Interviewer: What chemical problem does this site on bacterial 1,4-alpha-glucan branching enzyme pose for an antibody Fv?

Designer: Its strands mix hydrophobic side chains with lysines, while nearby loops present aromatic rings, hydroxyls and a glutamate. A binder has to cover the greasy parts while satisfying the polar groups it takes out of water. Every structure and binding outcome here is computed, and none is measured.

Interviewer: The target sequence is: MTSLSKKTKDHEEIKNWAEQRDGKPAQVANTSAKKETGILRIDFPPYDPEKLEEISWDDFFKKFDAENLVFLYQDETSEGGTSYFNKFIYEEDDE

The starting Fv is: VH: QVQLVQSGAEVKKPGASVKVSCKAFGYTFTDHGIHWVRQAPGQGLEWVGWIDPKDGKTNYAQKFQGRVTMTRDTSISTAYMELSRLRSDDTAVYYCARIDAASESLDIWGQGTMVTVSS VL: DIQMTQSPSSVSASVGDRVTIACRASESVLYFLNWYQQRPGKAPQLLIYAADELQSGVPSRFSGSGSGTDFTLTINSLQPEDFATYYCQQSLKLPFTFGGGTKLEIK

Computed backbone of the complex, before any changes:
């Protein structure tokens, strides 16, 4: 089976993947402090602002770069459908 | 309330067939694949196969190829698994479960259907 | 097919204990590793997905770790309702495969 899992730090790649799926840059609610973005997520419909707060792509990528994150994602599931799987990995933990 | 409700227990003789139903509630049936997993008494979990309710595409574990058929009826939000030429080692609880594409996990399970094959 | 090996096959523990359960894949599954809890007579329930993400409604005493081939489920401060069988499962590719299970029993 050919794996469709990909890893990237490229901002446009992440943004395009997310927006093709109606995804928005977000943070986990109640994880931000002052001007610091909290824990990053991509928020997909149906949106729930009590759980995930939308942020700008600028703030998203500022945090993403500052934490030295890598974006693990899939285009298609193992079953062949559209995948929404994504995970943020610290680069130091990445294989 | 998101849930999967399965048909009741079945007792069959070797050589017969069984068809188990799995009805979805509380979500859009065609948005999620349905996987079937079985568990023989006192044993672990074994993947049987899956169906995409949207178009009816299926994939079966090799050991069931030729004996299992998975179908669905989107008008009643129901998936089916039919296993033919039953033998005693097919005795198991059969579960349906929904796949969540964002987590790649089986996030909702039916209650299970006991199928007993005895001579 | 990707084989999943769990250890131990059973563990006896007391309420309040910390328990760890290991899962090893025969080849890398990246982060596509899920954990399920099955109480006696019940269907499995999802606990952890993507190796370390807690499913909604699951108590925080459960945690997952690992990537690639080696994964761990940890239960801190065991509660009476945690005595069950635990299964790991890879979802990188079909067929989905499960570990053999770890039965957690009250001491």
């Amino acid at each position: 089976m050919t794996s469709l899992s990909k890893k990237t730090k490229d901002h446009e790649e992440i943004k395009n993947w997310a927006e093709q799926r109606d995804g928005k840059p977000a943070q986990v609610a109640n994880t931000s402090a002052k001007k610091e973005t909290g824990i990053l997520r991509i928020d997909f419909p149906p949106y729930d602002p009590e759980k995930l707060e939308e942020i700008s792509w600028d703030d998203f990528f500022k945090k993403f770069d500052a934490e030295n994150l890598v974006f693990l994602y899939q285009d298609e599931t193992s079953e062949g459908g559209t995948s929404y799987f994504n995970k943020f990995i610290y680069e130091e933990d990445d294989e | 309330q998101v849930q999967l409700v399965q048909s009741g227990a079945e007792v069959k003789k070797p050589g017969a067939s069984v068809k188990v139903s799995c009805k979805a509630f509380g979500y859009t049936f065609t948005d999620h694949g349905i996987h079937w997993v079985r568990q023989a008494p006192g044993q672990g979990l074994e993947w049987v196969g899956w169906i995409d309710p949207k178009d009816g595409k299926t994939n079966y574990a090799q050991k069931f190829q030729g004996r299992v058929t998975m179908t669905r009826d989107t008008s009643i939000s129901t998936a089916y698994m039919e296993l033919s030429r039953l033998r005693s080692d097919d005795t198991a609880v059969y579960y349906c479960a929904r796949i969540d594409a964002a987590s790649e996990s089986l996030d909702i399970w039916g209650q299970g259907t006991m199928v007993t094959v005895s001579s | 097919d990707i084989q999943m090996t769990q250890s131990p096959s059973s563990v006896s523990a007391s309420v309040g204990d910390r328990v760890t359960i290991a899962c090893r894949a025969s080849e890398s599954v990246l982060y596509f590793l899920n954990w399920y809890q099955q109480r006696p007579g019940k269907a499995p329930q999802l606990l952890i997905y993507a190796a370390d993400e807690l499913q909604s409604g699951v108590p925080s005493r459960f945690s997952g770790s690992g990537s690639g081939t080696d994964f761990t489920l940890t239960i801190n401060s065991l509660q009476p309702e945690d005595f069950a069988t635990y299964y790991c499962q890879q979802s990188l590719k079909l067929p989905f495969t499960f570990g053999g299970g770890t039965k957690l029993e009250i001491k």

Numbering runs sequentially along each chain, without an antibody scheme, and the parent sequence means the best design so far. Rate light-chain Y31→H: helps, hurts, or neutral?

Designer: It hurts, in the prediction. The tyrosine lies across target L72, K87 and I89, whereas the histidine variant has no reliable pose. A smaller, more polar ring probably covers that patch less well.

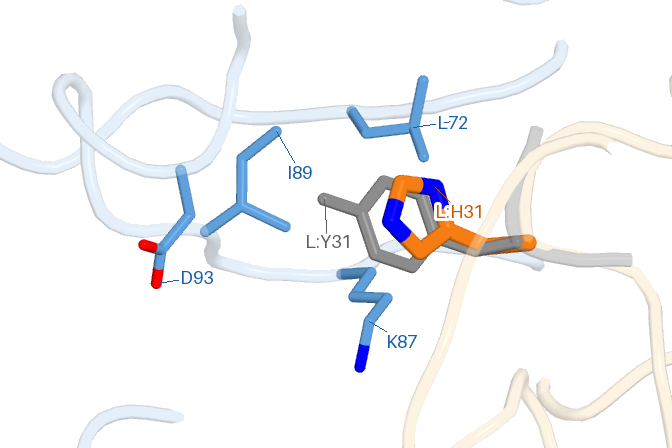
Light-chain Y31→H near target L72, K87, I89 and D93, with the old side chain gray, the new one orange and target residues blue. The close-ups each come from a single predicted structure, whose polar contacts are dashed; a bond that most other predictions lack is treated as absent in the text.

Interviewer: Would swapping the parent sequence for the heavy-chain S103→G variant improve our hit?

Designer: No, it is a large predicted setback. The serine only grazes target F85, yet with glycine the complex cannot be placed confidently. Contacts don't explain this, though glycine may loosen CDR-H3.

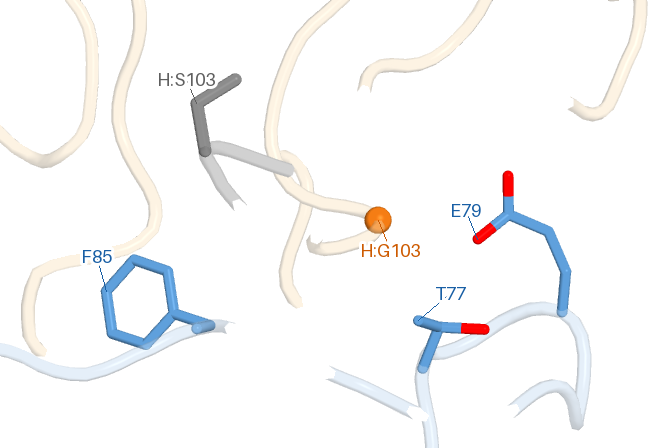
Heavy-chain S103→G, laid onto the parent sequence's pose, with target T77, E79 and F85.

Interviewer: Does light-chain L92→Y make this a better binder?

Designer: No, it is predicted to be about the same. Leucine brushes target S5 and S78, and tyrosine brushes S3, L4 and S78. Neither seems engaged enough to matter, so leucine stays.

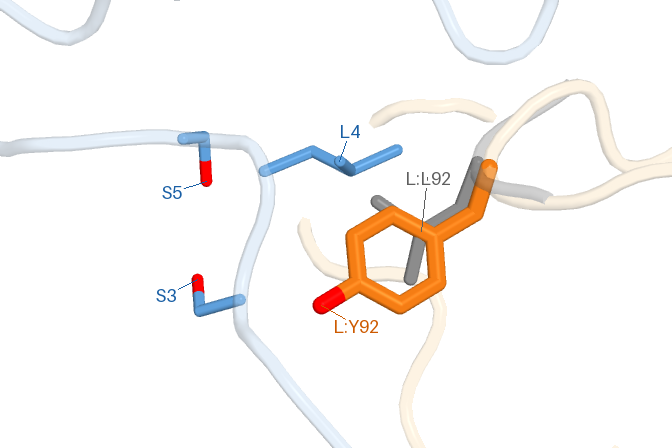
Light-chain L92→Y with target S3, L4 and S5.

Interviewer: How do you rate light-chain A50→Y?

Designer: It hurts predicted binding. This CDR-L2 alanine rests against target F85 while its backbone hydrogen-bonds to target K87. Tyrosine leaves the pose uncertain, perhaps because so close an approach has no room for a ring.

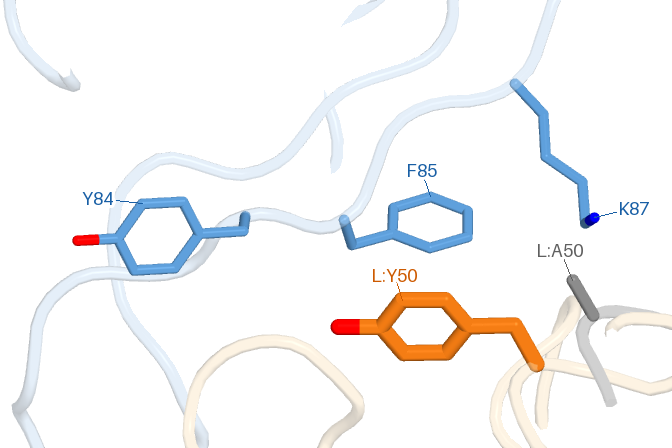
Light-chain A50→Y with target Y84, F85 and K87.

Interviewer: Would the light-chain F96→S variant improve on the parent sequence?

Designer: No, it is computed as a lateral change and is not kept. Phenylalanine lightly touches target S78 and E79, while serine makes no lasting contact. Heavy-chain H35 and I99 lose their hold on target E79, but heavy-chain A101 gains contact with target Y84, which may compensate.

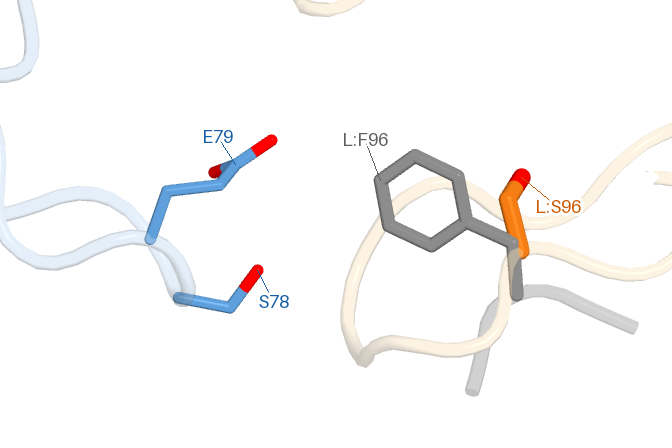
Light-chain F96→S with target S78 and E79.

Interviewer: Does light-chain A50→D give a better binder?

Designer: No, a far worse one by prediction, with no dependable pose. Aspartate might seem a partner for target K87, but it probably pushes a water-loving carboxylate against target F85, where alanine's methyl fits.

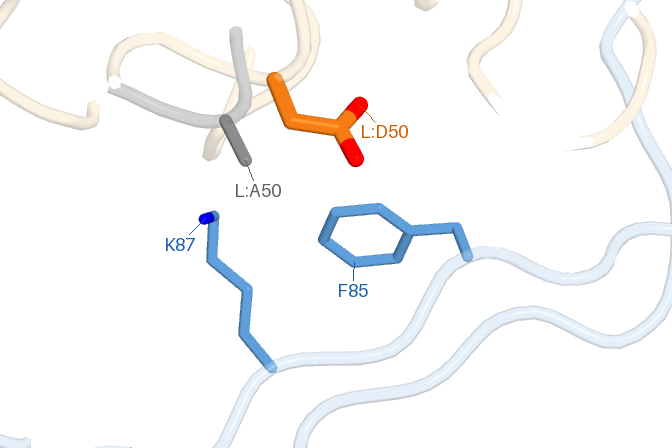
Light-chain A50→D with target F85 and K87.

Interviewer: Rate heavy-chain E104→A: helps, hurts, or neutral?

Designer: It helps in the prediction and becomes the parent sequence. The CDR-H3 glutamate lies against target T77 and F85 but brings its negative charge near target E79. Alanine keeps only the F85 contact, so relief from repulsion appears to outweigh the lost packing.

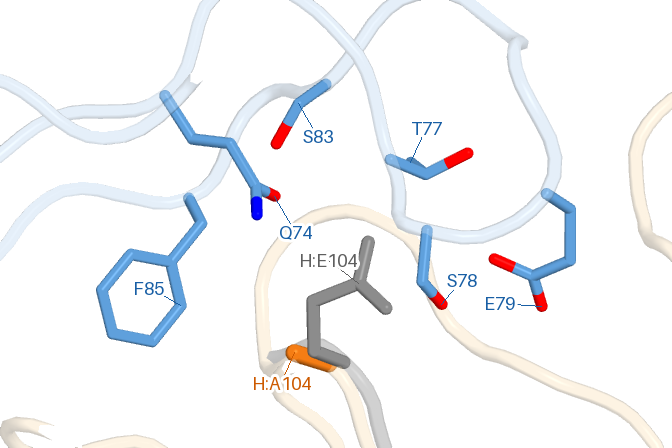
Heavy-chain E104→A with target Q74, T77, S78, E79, S83 and F85.

Interviewer: Would adding light-chain A50→Y to this parent sequence improve our hit?

Designer: No, it is a severe computed setback. Alanine still meets target F85 and K87, and tyrosine again yields no trustworthy pose. The heavy-chain substitution apparently opens no room here.

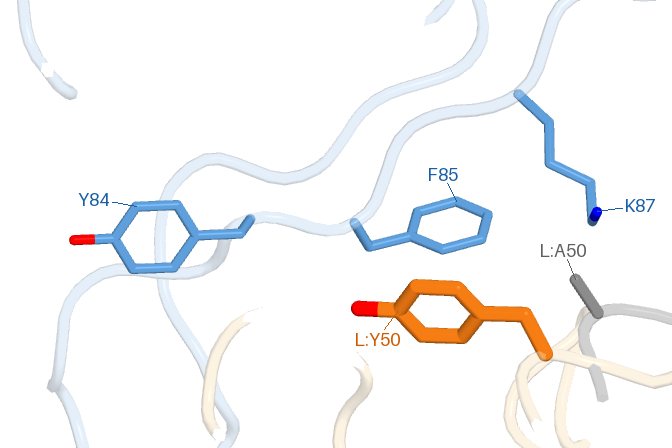
Light-chain A50→Y with target Y84, F85 and K87.

Interviewer: Does light-chain A50→I make it bind better?

Designer: No, predicted binding is far worse. Alanine's fit against target F85 and K87 gives way to an unsettled complex. Since aromatic, acidic and aliphatic replacements all lose, size is the likely constraint.

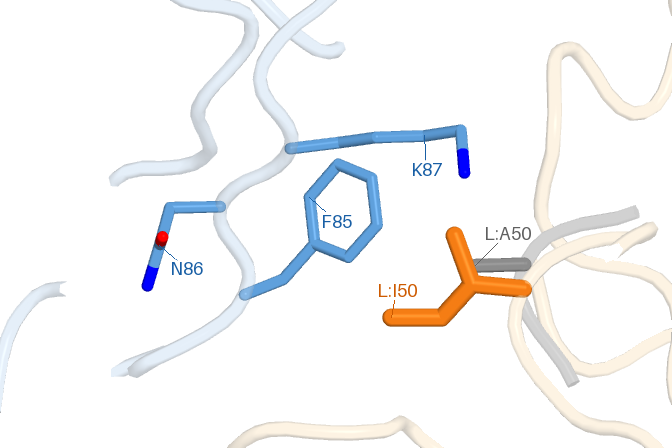
Light-chain A50→I with target F85, N86 and K87.

Interviewer: How do you rate light-chain Y31→F/L94→Q?

Designer: The pair hurts, as modelled. Phenylalanine still covers target L72, K87 and I89, while glutamine keeps leucine's contact with target E79 but loses S78. Heavy-chain H35 lets go of target E79, and heavy-chain A101 loses its backbone hydrogen bond to target F85. New heavy-chain contacts with target E79, Y84 and F44 apparently fall short of compensating. Neither substitution can be blamed alone.

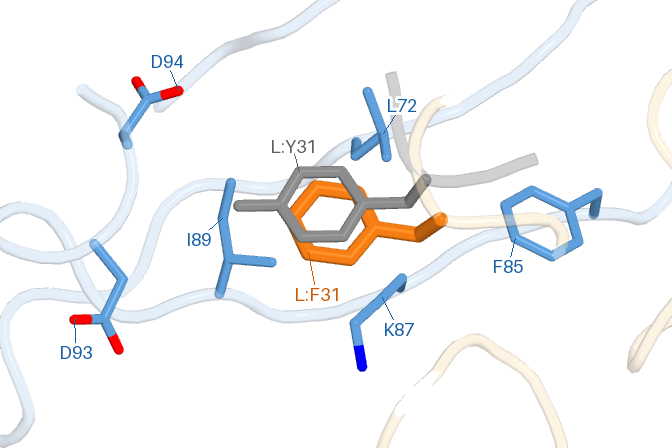
Light-chain Y31→F with target L72, F85, K87, I89, D93 and D94.

Interviewer: Would switching to light-chain F32→L/D52→T be an improvement?

Designer: No, a major setback is predicted. Phenylalanine spans target Q74 and F85, but leucine reaches only F85. Aspartate's salt bridge to target K87 becomes a hydrogen bond from uncharged threonine. Reduced coverage, lost charge pairing or both could be responsible.

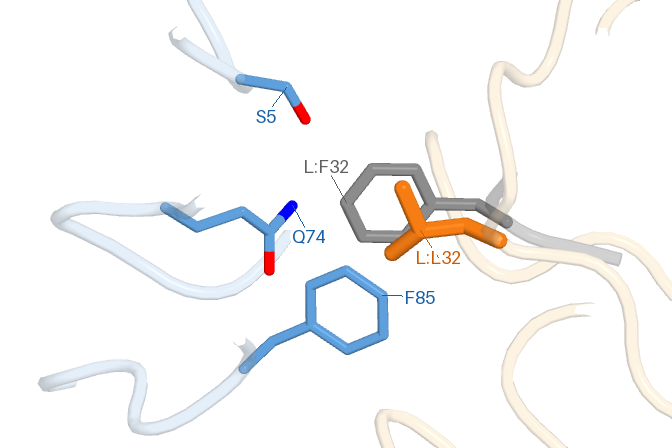
Light-chain F32→L with target S5, Q74 and F85.

Interviewer: Does heavy-chain A102→Y/light-chain S91→I make a better binder?

Designer: No, a much worse one in the model. Tyrosine retains alanine's contact with target Y84, adds F44 and hydrogen-bonds to the P45 backbone. Isoleucine loses serine's faint touch on target S78. Meanwhile, light-chain L94 loses its packing against target S78 and E79, as does heavy-chain H35 against E79. Loosening that loop may cost more than the additions repay, though the substitutions' effects cannot be separated.

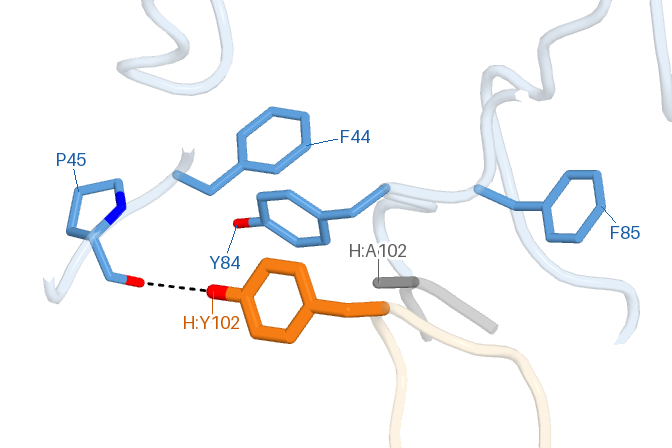
Heavy-chain A102→Y with target F44, P45, Y84 and F85.

Interviewer: Rate heavy-chain H35→R: helps, hurts, or neutral?

Designer: It is predicted to hurt. This CDR-H1 histidine both nestles against target E79 and hydrogen-bonds to it, whereas arginine forms a salt bridge. The charges match, but the long, flexible side chain may fit less well than the compact ring.

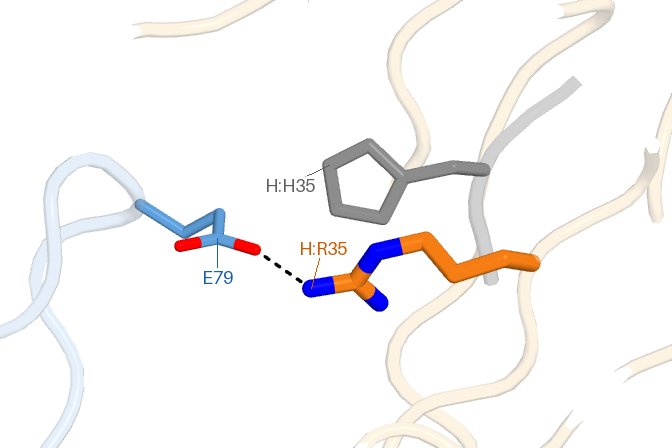
Heavy-chain H35→R with target E79.

Interviewer: Would swapping the parent sequence for the heavy-chain I99→F variant improve our hit?

Designer: Yes, it is a predicted improvement and is carried forward. At this CDR-H3 position, isoleucine contacts target E79, while phenylalanine also covers T77. Heavy-chain K57 gains a hydrogen bond to the target E79 backbone, although heavy-chain H35 and light-chain L94 stop packing against that residue. The broader ring probably seats the loop better.

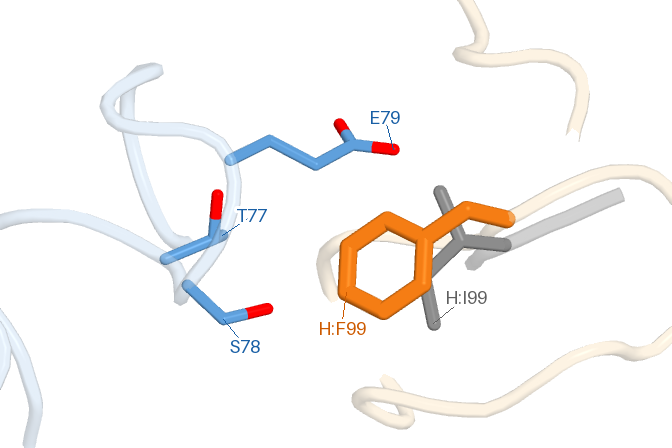
Heavy-chain I99→F with target T77, S78 and E79.

Interviewer: Does light-chain L30→D/F96→Y make this a better binder?

Designer: Yes, by prediction it does, and both join the parent sequence. In CDR-L1, leucine only skims target S5, whereas aspartate hydrogen-bonds to it and forms a salt bridge with target K7. In CDR-L3, tyrosine turns a glancing contact with target S78 into packing and a hydrogen bond. Both plausibly help by meeting polar partners, but neither is isolated.

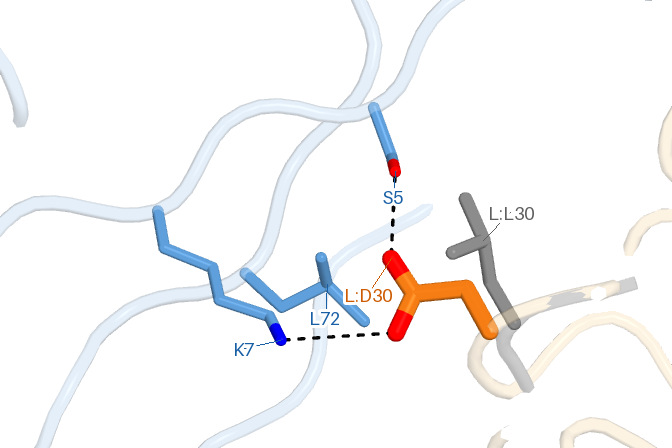
Light-chain L30→D with target S5, K7 and L72.

Interviewer: How do you rate heavy-chain A102→S?

Designer: Neutral, as computed, so alanine stays. It lightly touches target Y84 and F85, while serine settles against Y84. The salt bridge from light-chain D30 to target K7 disappears, possibly cancelling any gain.

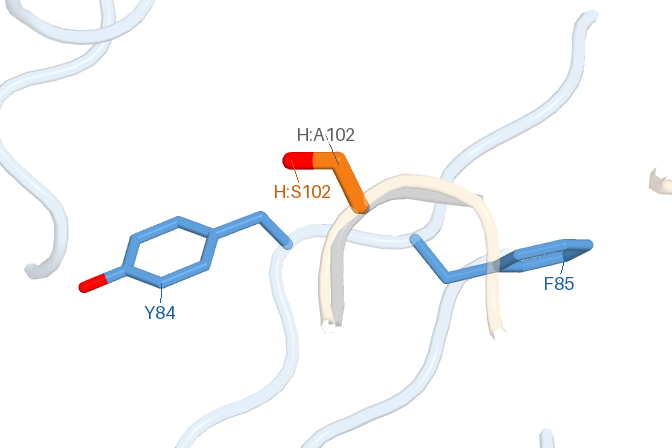
Heavy-chain A102→S with target Y84 and F85.

Interviewer: Would heavy-chain S103→G improve the current parent sequence?

Designer: No, it is a predicted setback. Both residues only graze target F85, so contacts offer no explanation. Glycine losing in both backgrounds suggests that serine helps CDR-H3 hold its shape.

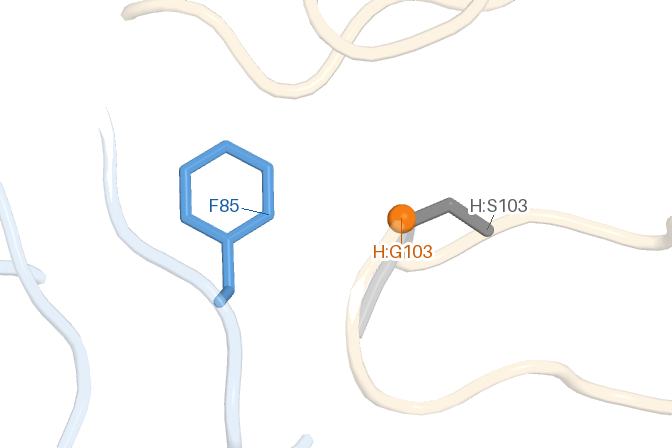
Heavy-chain S103→G with target F85.

Interviewer: Which design ranks best overall?

Designer: The one carrying heavy-chain I99→F/E104→A and light-chain L30→D/F96→Y. It is predicted to be far better than the start, with a confidently modelled interface.

Its sequence is: VH: QVQLVQSGAEVKKPGASVKVSCKAFGYTFTDHGIHWVRQAPGQGLEWVGWIDPKDGKTNYAQKFQGRVTMTRDTSISTAYMELSRLRSDDTAVYYCARFDAASASLDIWGQGTMVTVSS VL: DIQMTQSPSSVSASVGDRVTIACRASESVDYFLNWYQQRPGKAPQLLIYAADELQSGVPSRFSGSGSGTDFTLTINSLQPEDFATYYCQQSLKLPYTFGGGTKLEIK

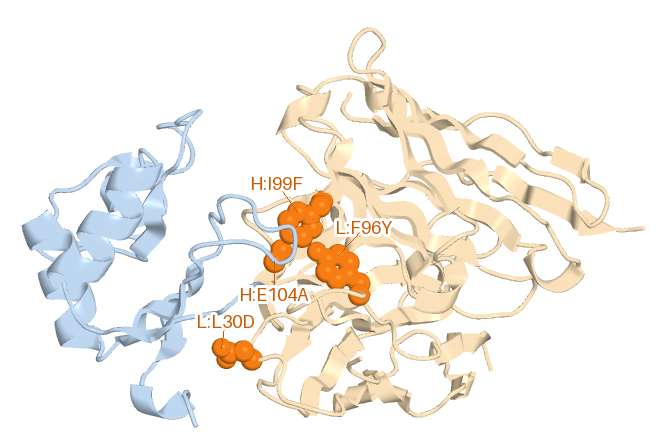
The whole final complex, with the target pale blue, the binder pale orange and side chains that differ from the start as orange spheres.

Interviewer: So what does this target want from a binder?

Designer: Around the target loop from T77 to E79, the predictions favor rings and hydrogen-bond donors. Heavy-chain W50 and F99 and light-chain L94 supply packing, while heavy-chain H35 and K57 and light-chain Y96 supply hydrogen bonds.

Against target F85, they favor small side chains at light-chain A50 and heavy-chain A104, with the ring of light-chain F32 alongside and heavy-chain A101 pairing backbone to backbone. Light-chain Y31 provides a broad aromatic cover for target L72, K87 and I89. Acidic residues suit the positions facing lysines: light-chain D30 at target K7, and light-chain D52 and E53 at target K87.

They disfavor a negative charge beside target E79, added bulk at light-chain position 50, histidine at light-chain 31, arginine at heavy-chain 35 and glycine at heavy-chain 103. Above all, they favor added contacts that leave the target's T77 to E79 loop well held.